# Nanobody edits at the surface of a RelE/ParE family toxin

The target is a type II toxin-antitoxin system RelE/ParE family toxin from the Terrabacteria group: MERYRVELLPAAYLDLDEIFDYIMAENPHAANEILESIMQSLERLENYPHSGAPLLDRSLKKFSFRMVIIDPYIAFYRFIGNQVIVYRILHGARNYSRLLKDMIE

The starting binder is a nanobody (VHH) of 122 residues: QWQLVESGGGLVQAGGSLRLSCTASGFTVSDNIMGWYRQTAGNEREWVAFISLSGSLHYADSVKGRFTISRDNAKNTVYLQMNSLKPEDTAVYYCATFGLDPSRGGLLKWYWGQGTPVTVSS

Structure prediction before any mutation:
């Protein structure tokens, strides 16, 4: 099975850093677990790049975003050019449509 | 290829100090969450300290006030200054990072150094 490269854009790395800092301030015992869960979920995309749920937001549908849910967070990615590009990793309650549009446009 | 090389471990008396160094190659320490873990025989590795991309510092309760993590971006190196050492700090210390380097793309795994042993005698 082909292994595809998974790349996190700078904004997604900053999202992870923000998540890490938030969890470390609130419950350090959970920080390692949530980072490992995010890492494992993203690693699965190396072999299964289409496994994320399609993003059905009307304004973004043409860009073929997909979602990986790592409750309470969502990783937003696209599979383009034979690689997985992770755009953002956000808490599920955030207005991701606006944030993703700003990155594409 | 990503590599982490630790140094600075050794034998020290209780109450003493050591400074551990971790030099990275293949990636930039300021672009990653960098941390230190330690492991005693027969136990799982436990986290000790982290420095985030933003420079936020995090410490395990057992080392707060005694250990300080820092980085020197020019040398691509992370340090762990260990003061007021106790016999309970005896362990092999590992530098670690997640695959969070935006300049490398596609790297999503734990990277560990070889470890540097620290022995604190009473």
């Amino acid at each position: 099975m082909e292994r595809y490269r998974v790349e996190l854009l700078p904004a997604a790395y900053l999202d992870l850093d923000e998540i890490f800092d938030y969890i470390m301030a609130e419950n350090p015992h959970a920080a390692n677990e949530i980072l490992e869960s995010i890492m494992q979920s993203l690693e699965r995309l190396e072999n299964y790049p289409h496994s994320g749920a399609p993003l059905l937001d009307r304004s973004l549908k043409k860009f073929s975003f997909r979602m990986v849910i790592i409750d309470p967070y969502i990783a937003f990615y696209r599979f383009i050019g034979n690689q997985v590009i992770v755009y953002r990793i956000l808490h599920g309650a955030r207005n991701y449509s606006r944030l993703l549009k700003d990155m594409i446009e | 290829q990503w590599q982490l090389v630790e140094s600075g471990g050794g034998l020290v008396q209780a109450g003493g100090s050591l400074r551990l160094s971790c030099t990275a190659s293949g990636f930039t320490v300021s672009d990653n969450i960098m941390g230190w873990y330690r492991q005693t025989a027969g136990n799982e590795r436990e986290w000790v300290a982290f420095i985030s991309l933003s420079g936020s510092l995090h410490y395990a309760d057992s080392v707060k006030g005694r250990f300080t993590i820092s980085r020197d971006n020019a040398k691509n190196t992370v340090y762990l200054q260990m003061n007021s050492l106790k016999p309970e700090d005896t362990a092999v210390y590992y530098c670690a990072t997640f695959g969070l380097d935006p300049s490398r793309g596609g790297l999503l795994k734990w990277y560990w150094g070889q470890g540097t042993p620290v022995t604190v005698s009473s």

Numbering is sequential along each chain, with no antibody scheme. The site is mostly helical, with the target's acidic D17 and D21 beside a largely hydrophobic surface that includes Y13, F20, M24, L35 and M39. The binder's CDR2 hydrogen-bonds to both aspartates, CDR1 and CDR2 meet target F20, and CDR3 covers target Y13, L35, M39 and L42. From the framework, binder W47 rests on target M24 and P28, and binder Y37 hydrogen-bonds to target N32.

All structures and effects on binding described here are computed predictions, not laboratory measurements. Each mutant is made from and compared with the parent sequence, meaning the best design at that point, and its edits are carried forward only where stated.

## W110→Y

Binder W110, in CDR3, grazes target N32 and E36. With tyrosine there, the mutant is expected to be a weaker binder. Its placement on the target is uncertain, so the cause can only be guessed: the smaller, more polar ring may cover this surface less well than the indole.

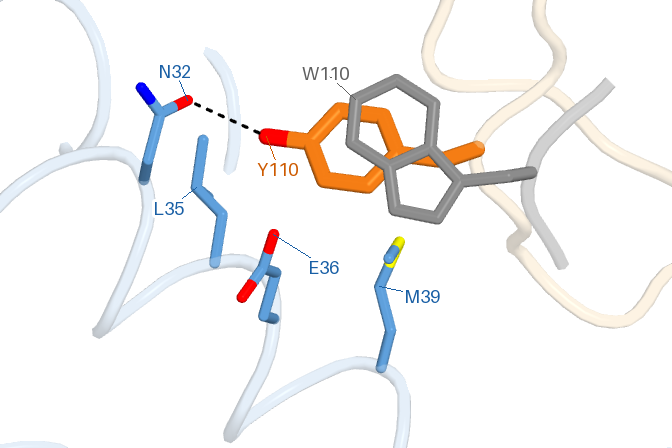
W110→Y is shown with the old side chain in gray, the new one in orange, and target N32, L35, E36 and M39 in blue. Here and below, any dashes link polar atoms that lie close in one sampled model; the text follows the consensus of the predictions, so the two can differ.

## L100→I

Binder L100, also in CDR3, lies against target Y13. Changing it to isoleucine is predicted to diminish binding. No reliable complex emerges. Since both residues have the same size and similar hydrophobicity, branching next to the backbone may disturb the shape of the loop.

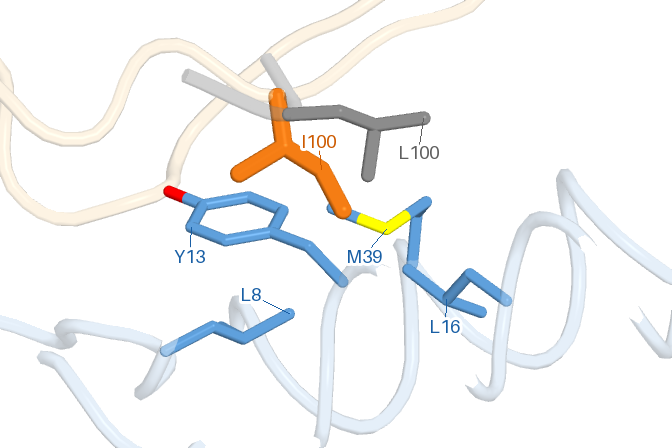
L100→I is shown with target L8, Y13, L16 and M39.

## D101→Y

This edit puts an aromatic ring in place of binder D101, a CDR3 residue with no consistent target contact. Predicted binding is essentially unchanged. Y101 leans on target Y13 and forms a backbone hydrogen bond with it, so added contacts do not necessarily improve a design.

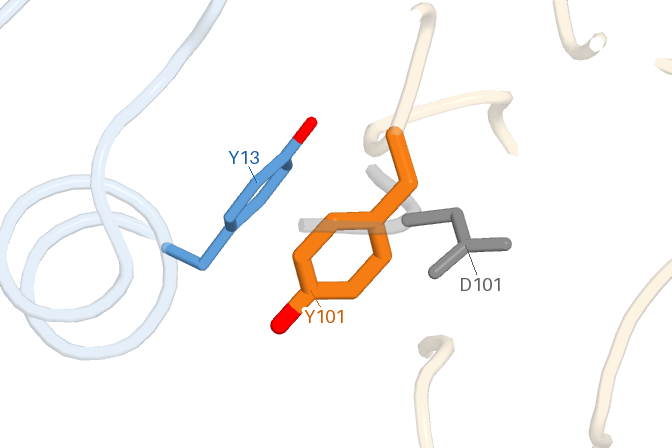
D101→Y appears beside target Y13.

## G105→N

In CDR3, binder G105 makes glancing contact with target R5, V6 and E7. The asparagine mutant is a poorer predicted binder. Its contacts cannot be assigned with confidence. Glycine may permit a turn, or a close approach to the target's strand, that a side chain hinders.

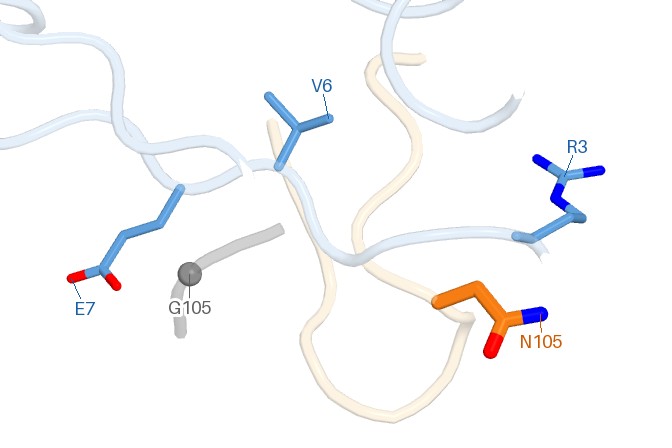
G105→N is overlaid on the parent sequence's pose, near target R3, V6 and E7.

## L53→R

Binder L53, in CDR2, rests on target D17 and makes a backbone hydrogen bond to it. Arginine here is predicted to diminish binding. The mutant has no dependable docked structure. Although a positive charge might seem to suit the nearby aspartate, the position may prefer a compact hydrophobic group.

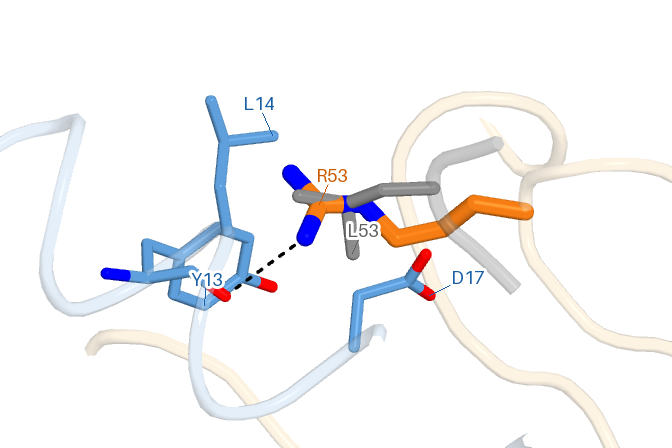
L53→R is drawn with target Y13, L14 and D17.

## L53→N

The same binder leucine, in contact with target D17, now becomes asparagine. This mutant is expected to be a much weaker binder. Its arrangement on the target is unresolved, but asparagine is close to leucine in shape, which suggests that nonpolar surface matters here.

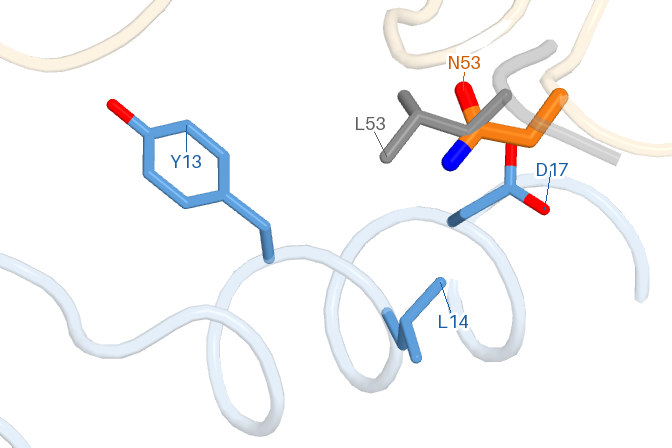
L53→N is drawn with target Y13, L14 and D17.

## I33→V

Binder I33, in CDR1, sits against the ring of target F20. Shortening it to valine gives a far poorer predicted binder. The complex is too uncertain to inspect, though such a response to losing one carbon suggests a close fit that valine cannot fill.

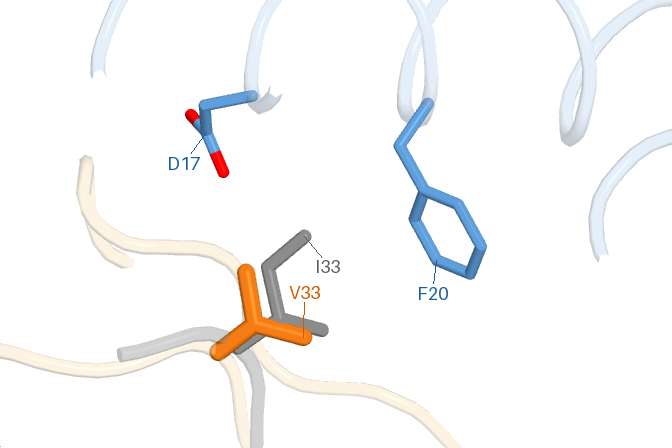
I33→V is shown next to target D17 and F20.

## S52→R/H58→W

Binder S52 and H58, both in CDR2, hydrogen-bond to target D21, and H58 also lies against target D21 and M24. Together, the two edits are predicted to diminish binding. No trustworthy geometry results. The bulkier side chains may crowd the hydrogen bonds around the aspartate, but their separate effects are unknown.

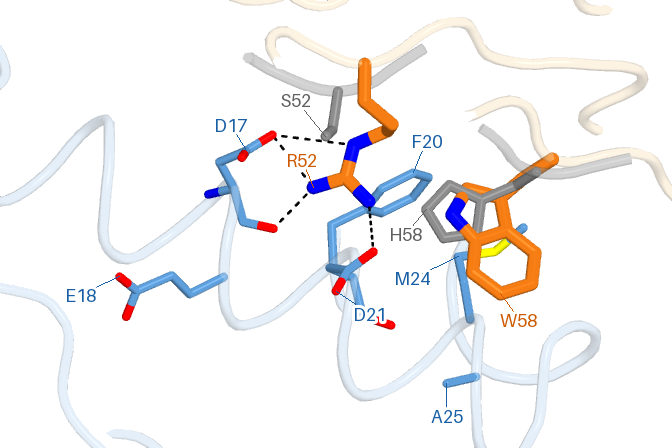
S52→R/H58→W is shown with target D17, E18, F20, D21, M24 and A25.

## I33→H

Histidine replaces binder I33, the CDR1 contact with target F20. The result is expected to be a far weaker binder. It cannot be placed reliably on the target. A flat, polar ring is plausibly a poor match for a space that holds a branched hydrocarbon.

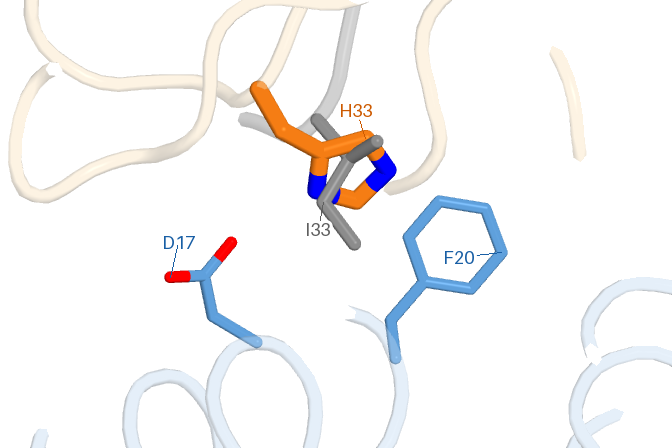
I33→H appears with target D17 and F20.

## S52→R/L100→F

These edits alter binder S52, which hydrogen-bonds to target D21, and binder L100, which meets target Y13. The double mutant is a poorer predicted binder. Its interface is poorly defined, and either larger residue could be responsible. S52→R is common to this pair and the earlier one, but is not examined alone.

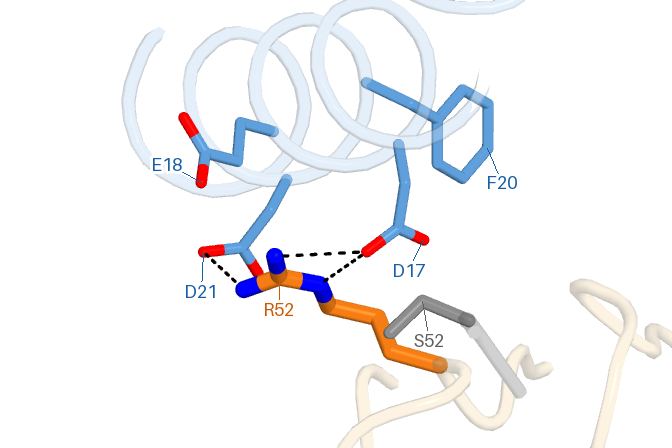
The S52→R edit is shown with target D17, E18, F20 and D21.

## L108→P

Binder L108, in CDR3, contacts target M39 and L42. Proline at this position is predicted to boost binding greatly, and the mutant becomes the parent sequence. P108 nestles among target L8, Y13 and M39, while binder L107 takes over the contact with target L42. Proline restricts the backbone, and probably holds the loop in a shape that lets both residues reach the hydrophobic surface.

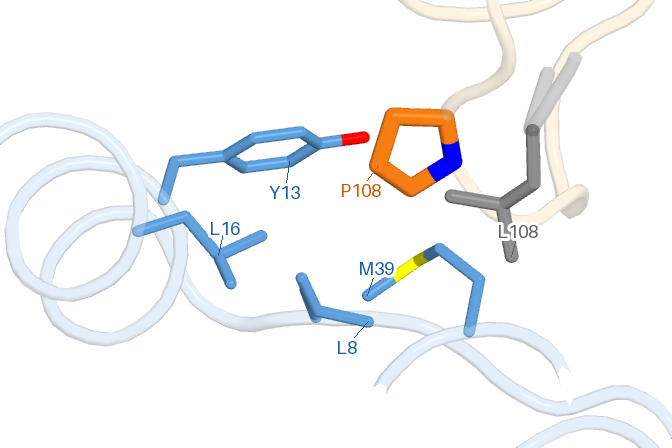
L108→P is shown with target L8, Y13, L16 and M39, with the earlier binder overlaid on the new pose.

## S52→L/H58→N

Binder S52 and H58 each supply a hydrogen bond to target D21, with H58 also touching target M24. The mutant carrying both edits is expected to be a much weaker binder. L52 presses on target F20 and D21, and N58 retains contact with target M24, but both hydrogen bonds vanish, as does the one from binder S54 to D21. Covering a carboxylate while removing its polar partners is the likely cost, although it cannot be divided between the edits.

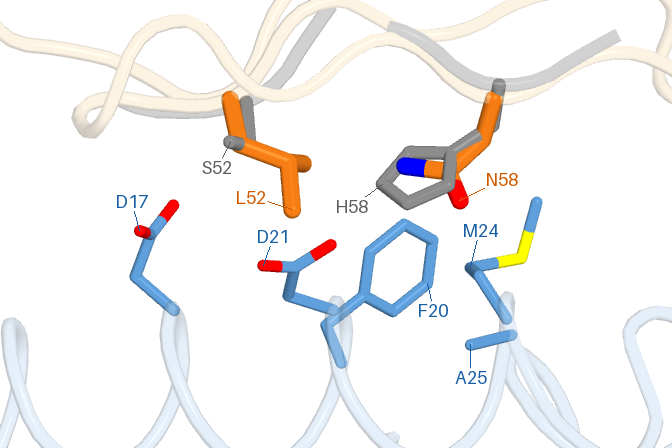
S52→L/H58→N is drawn with target D17, F20, D21, M24 and A25.

## I33→T

Binder I33, which abuts target F20, is changed to threonine. This is predicted to diminish binding sharply. No credible pose is available. Threonine keeps the branching but is shorter and more polar, so the result agrees with those for valine and histidine in suggesting a need for isoleucine's full nonpolar shape.

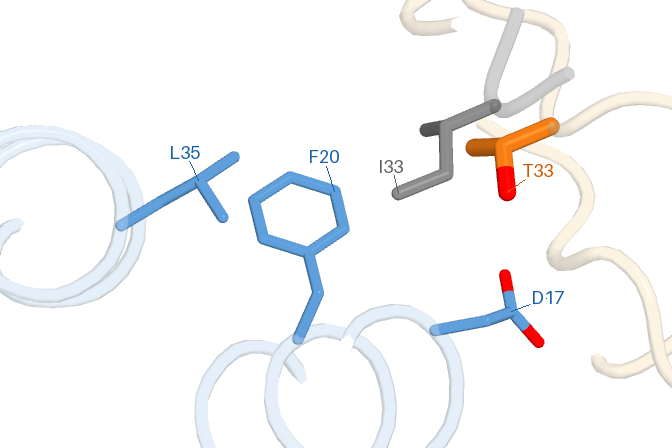
I33→T is shown with target D17, F20 and L35.

## L53→I

This edit moves the branch point of binder L53, which touches target D17 and bonds to it through the backbone. The mutant is a better predicted binder and becomes the parent sequence, retaining P108. I53 preserves both interactions and also reaches target Y13 and L14. That added nonpolar contact probably explains the gain, and fits the poorer results for arginine and asparagine.

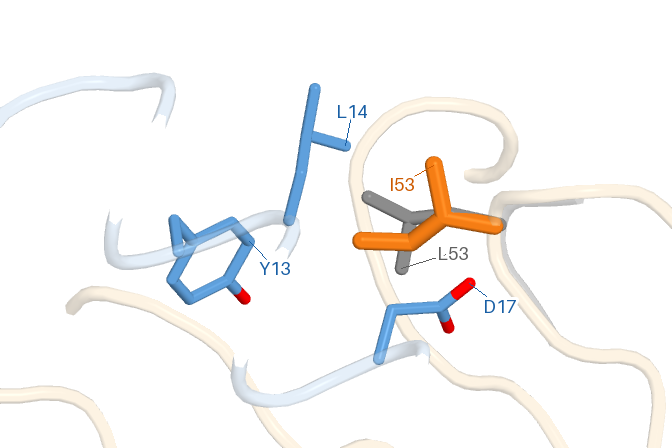
L53→I appears with target Y13, L14 and D17.

## D31→F/W110→H

Binder D31, in CDR1, only brushes target Y13, while binder W110 lies against target F20 and N32 in the current parent sequence. Editing both gives a far poorer predicted binder. F31 finds no lasting partner, and H110 contacts and hydrogen-bonds to target E36. Elsewhere, binder P102 gains contact with target Y13, and binder F50 loses target M24. Removal of the broad indole may outweigh the new hydrogen bond, but neither edit is isolated.

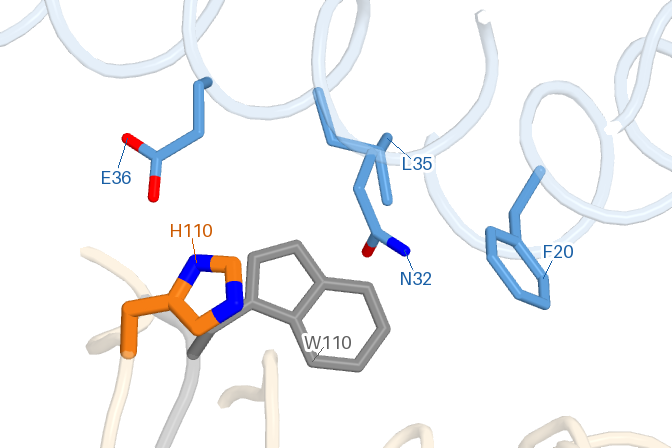
The W110→H edit is shown with target F20, N32, L35 and E36.

## D31→G

Glycine removes the side chain of binder D31, which has only marginal contact with target Y13. The mutant is expected to bind about as well as the parent sequence. G31 skims the same tyrosine, suggesting that the aspartate side chain contributes little.

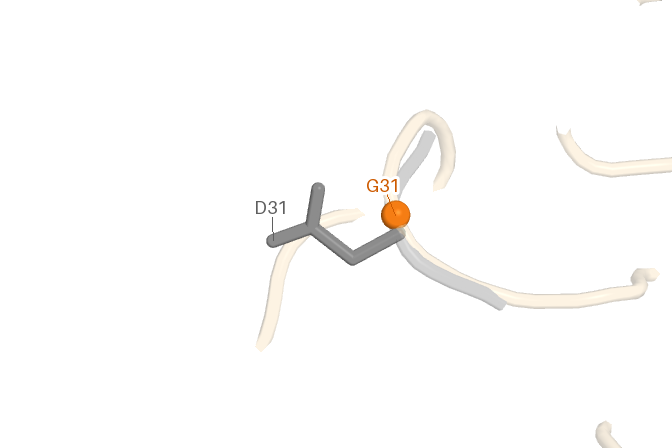
D31→G is shown with no target residue near enough to draw.

## N32→Y

The binder's own N32, in CDR1, hydrogen-bonds to target Y13. Replacing it with tyrosine leaves predicted binding about level, and the parent sequence stays as it is. Y32 trades the hydrogen bond for packing against Y13. Binder F50 gains contact with target N32 and binder S54 gains a hydrogen bond to target D17, while binder W110 loses its packing with target F20 and N32. These changes may roughly cancel.

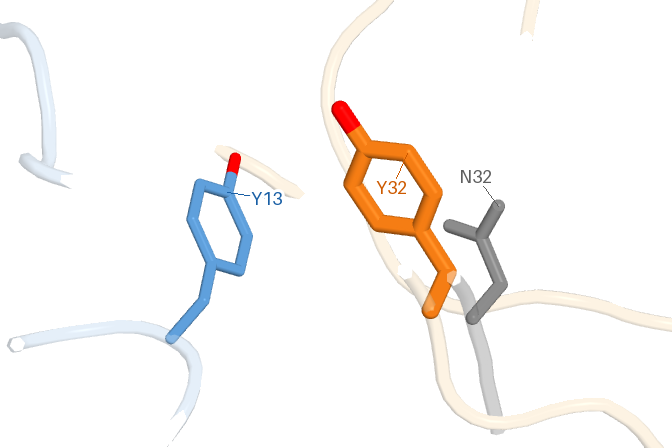
Binder N32→Y is drawn beside target Y13.

## N32→Y/L100→P

Here the edit to binder N32, the hydrogen-bond partner of target Y13, accompanies one to binder L100, which now only grazes that tyrosine. This mutant is expected to be a stronger binder, and both edits are carried forward. Y32 rests on target Y13, while P100 hardly meets it. Binder S54 adds a hydrogen bond to target D17, the backbone of binder L107 bonds to that of target V6, and binder W110 loses target F20.

Because N32→Y alone makes little difference, the gain appears to depend on proline, either by itself or together with Y32. P100 may act by shaping CDR3 so that L107 can pair with the target's strand.

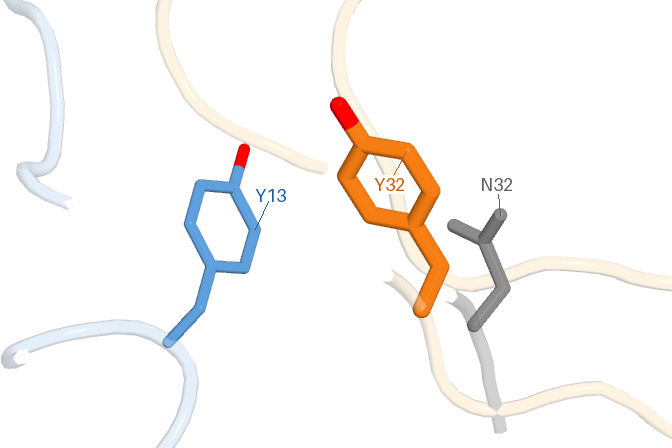
The binder's N32→Y edit in the double mutant is shown with target Y13.

## The design with N32→Y/L53→I/L100→P/L108→P

The best design overall carries these four edits. It is a far better predicted binder than the starting nanobody, and its interface is modelled with confidence.

Its sequence is: QWQLVESGGGLVQAGGSLRLSCTASGFTVSDYIMGWYRQTAGNEREWVAFISISGSLHYADSVKGRFTISRDNAKNTVYLQMNSLKPEDTAVYYCATFGPDPSRGGLPKWYWGQGTPVTVSS

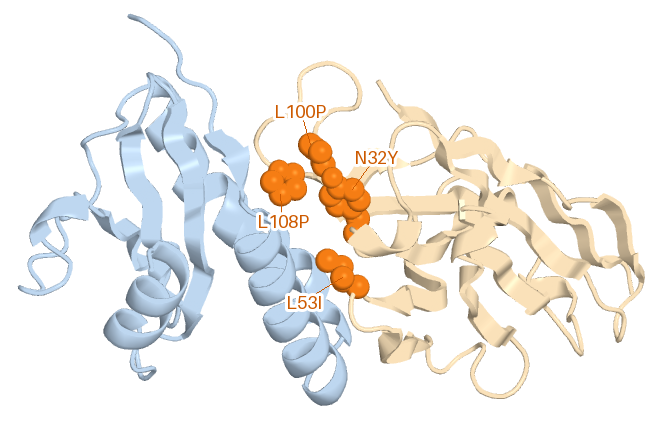
The whole complex is shown with the target in pale blue, the binder in pale orange, and the side chains that differ from the start as orange spheres.

## What the predictions favor against this target

Around target D17 and D21, the predictions favor compact hydrogen-bond donors, supplied by binder S52, S54, S56 and H58. Beside them, closely fitted hydrocarbons are preferred: isoleucine at binder position 33 against target F20, and at position 53 against target Y13, L14 and D17. Binder aromatics W47, F50, F98 and W110 cover the neighbouring helical surface, and Y37 bonds to target N32, although of these only W110 is probed by an edit.

In CDR3, backbone shape seems as important as side-chain contact. Proline is favored at binder position 108, and at 100 alongside Y32. In that setting, binder L107 pairs with target V6 and lies against target M39, L42 and E43. Binder positions 31, 32 and 101 appear more tolerant, each accepting a single edit with little predicted effect.

The predictions argue against smaller or polar residues at binder position 33, polar or charged ones at 53, and paired replacements of the donors at 52 and 58. They also disfavor isoleucine at 100, asparagine in place of G105, and a smaller ring in place of W110.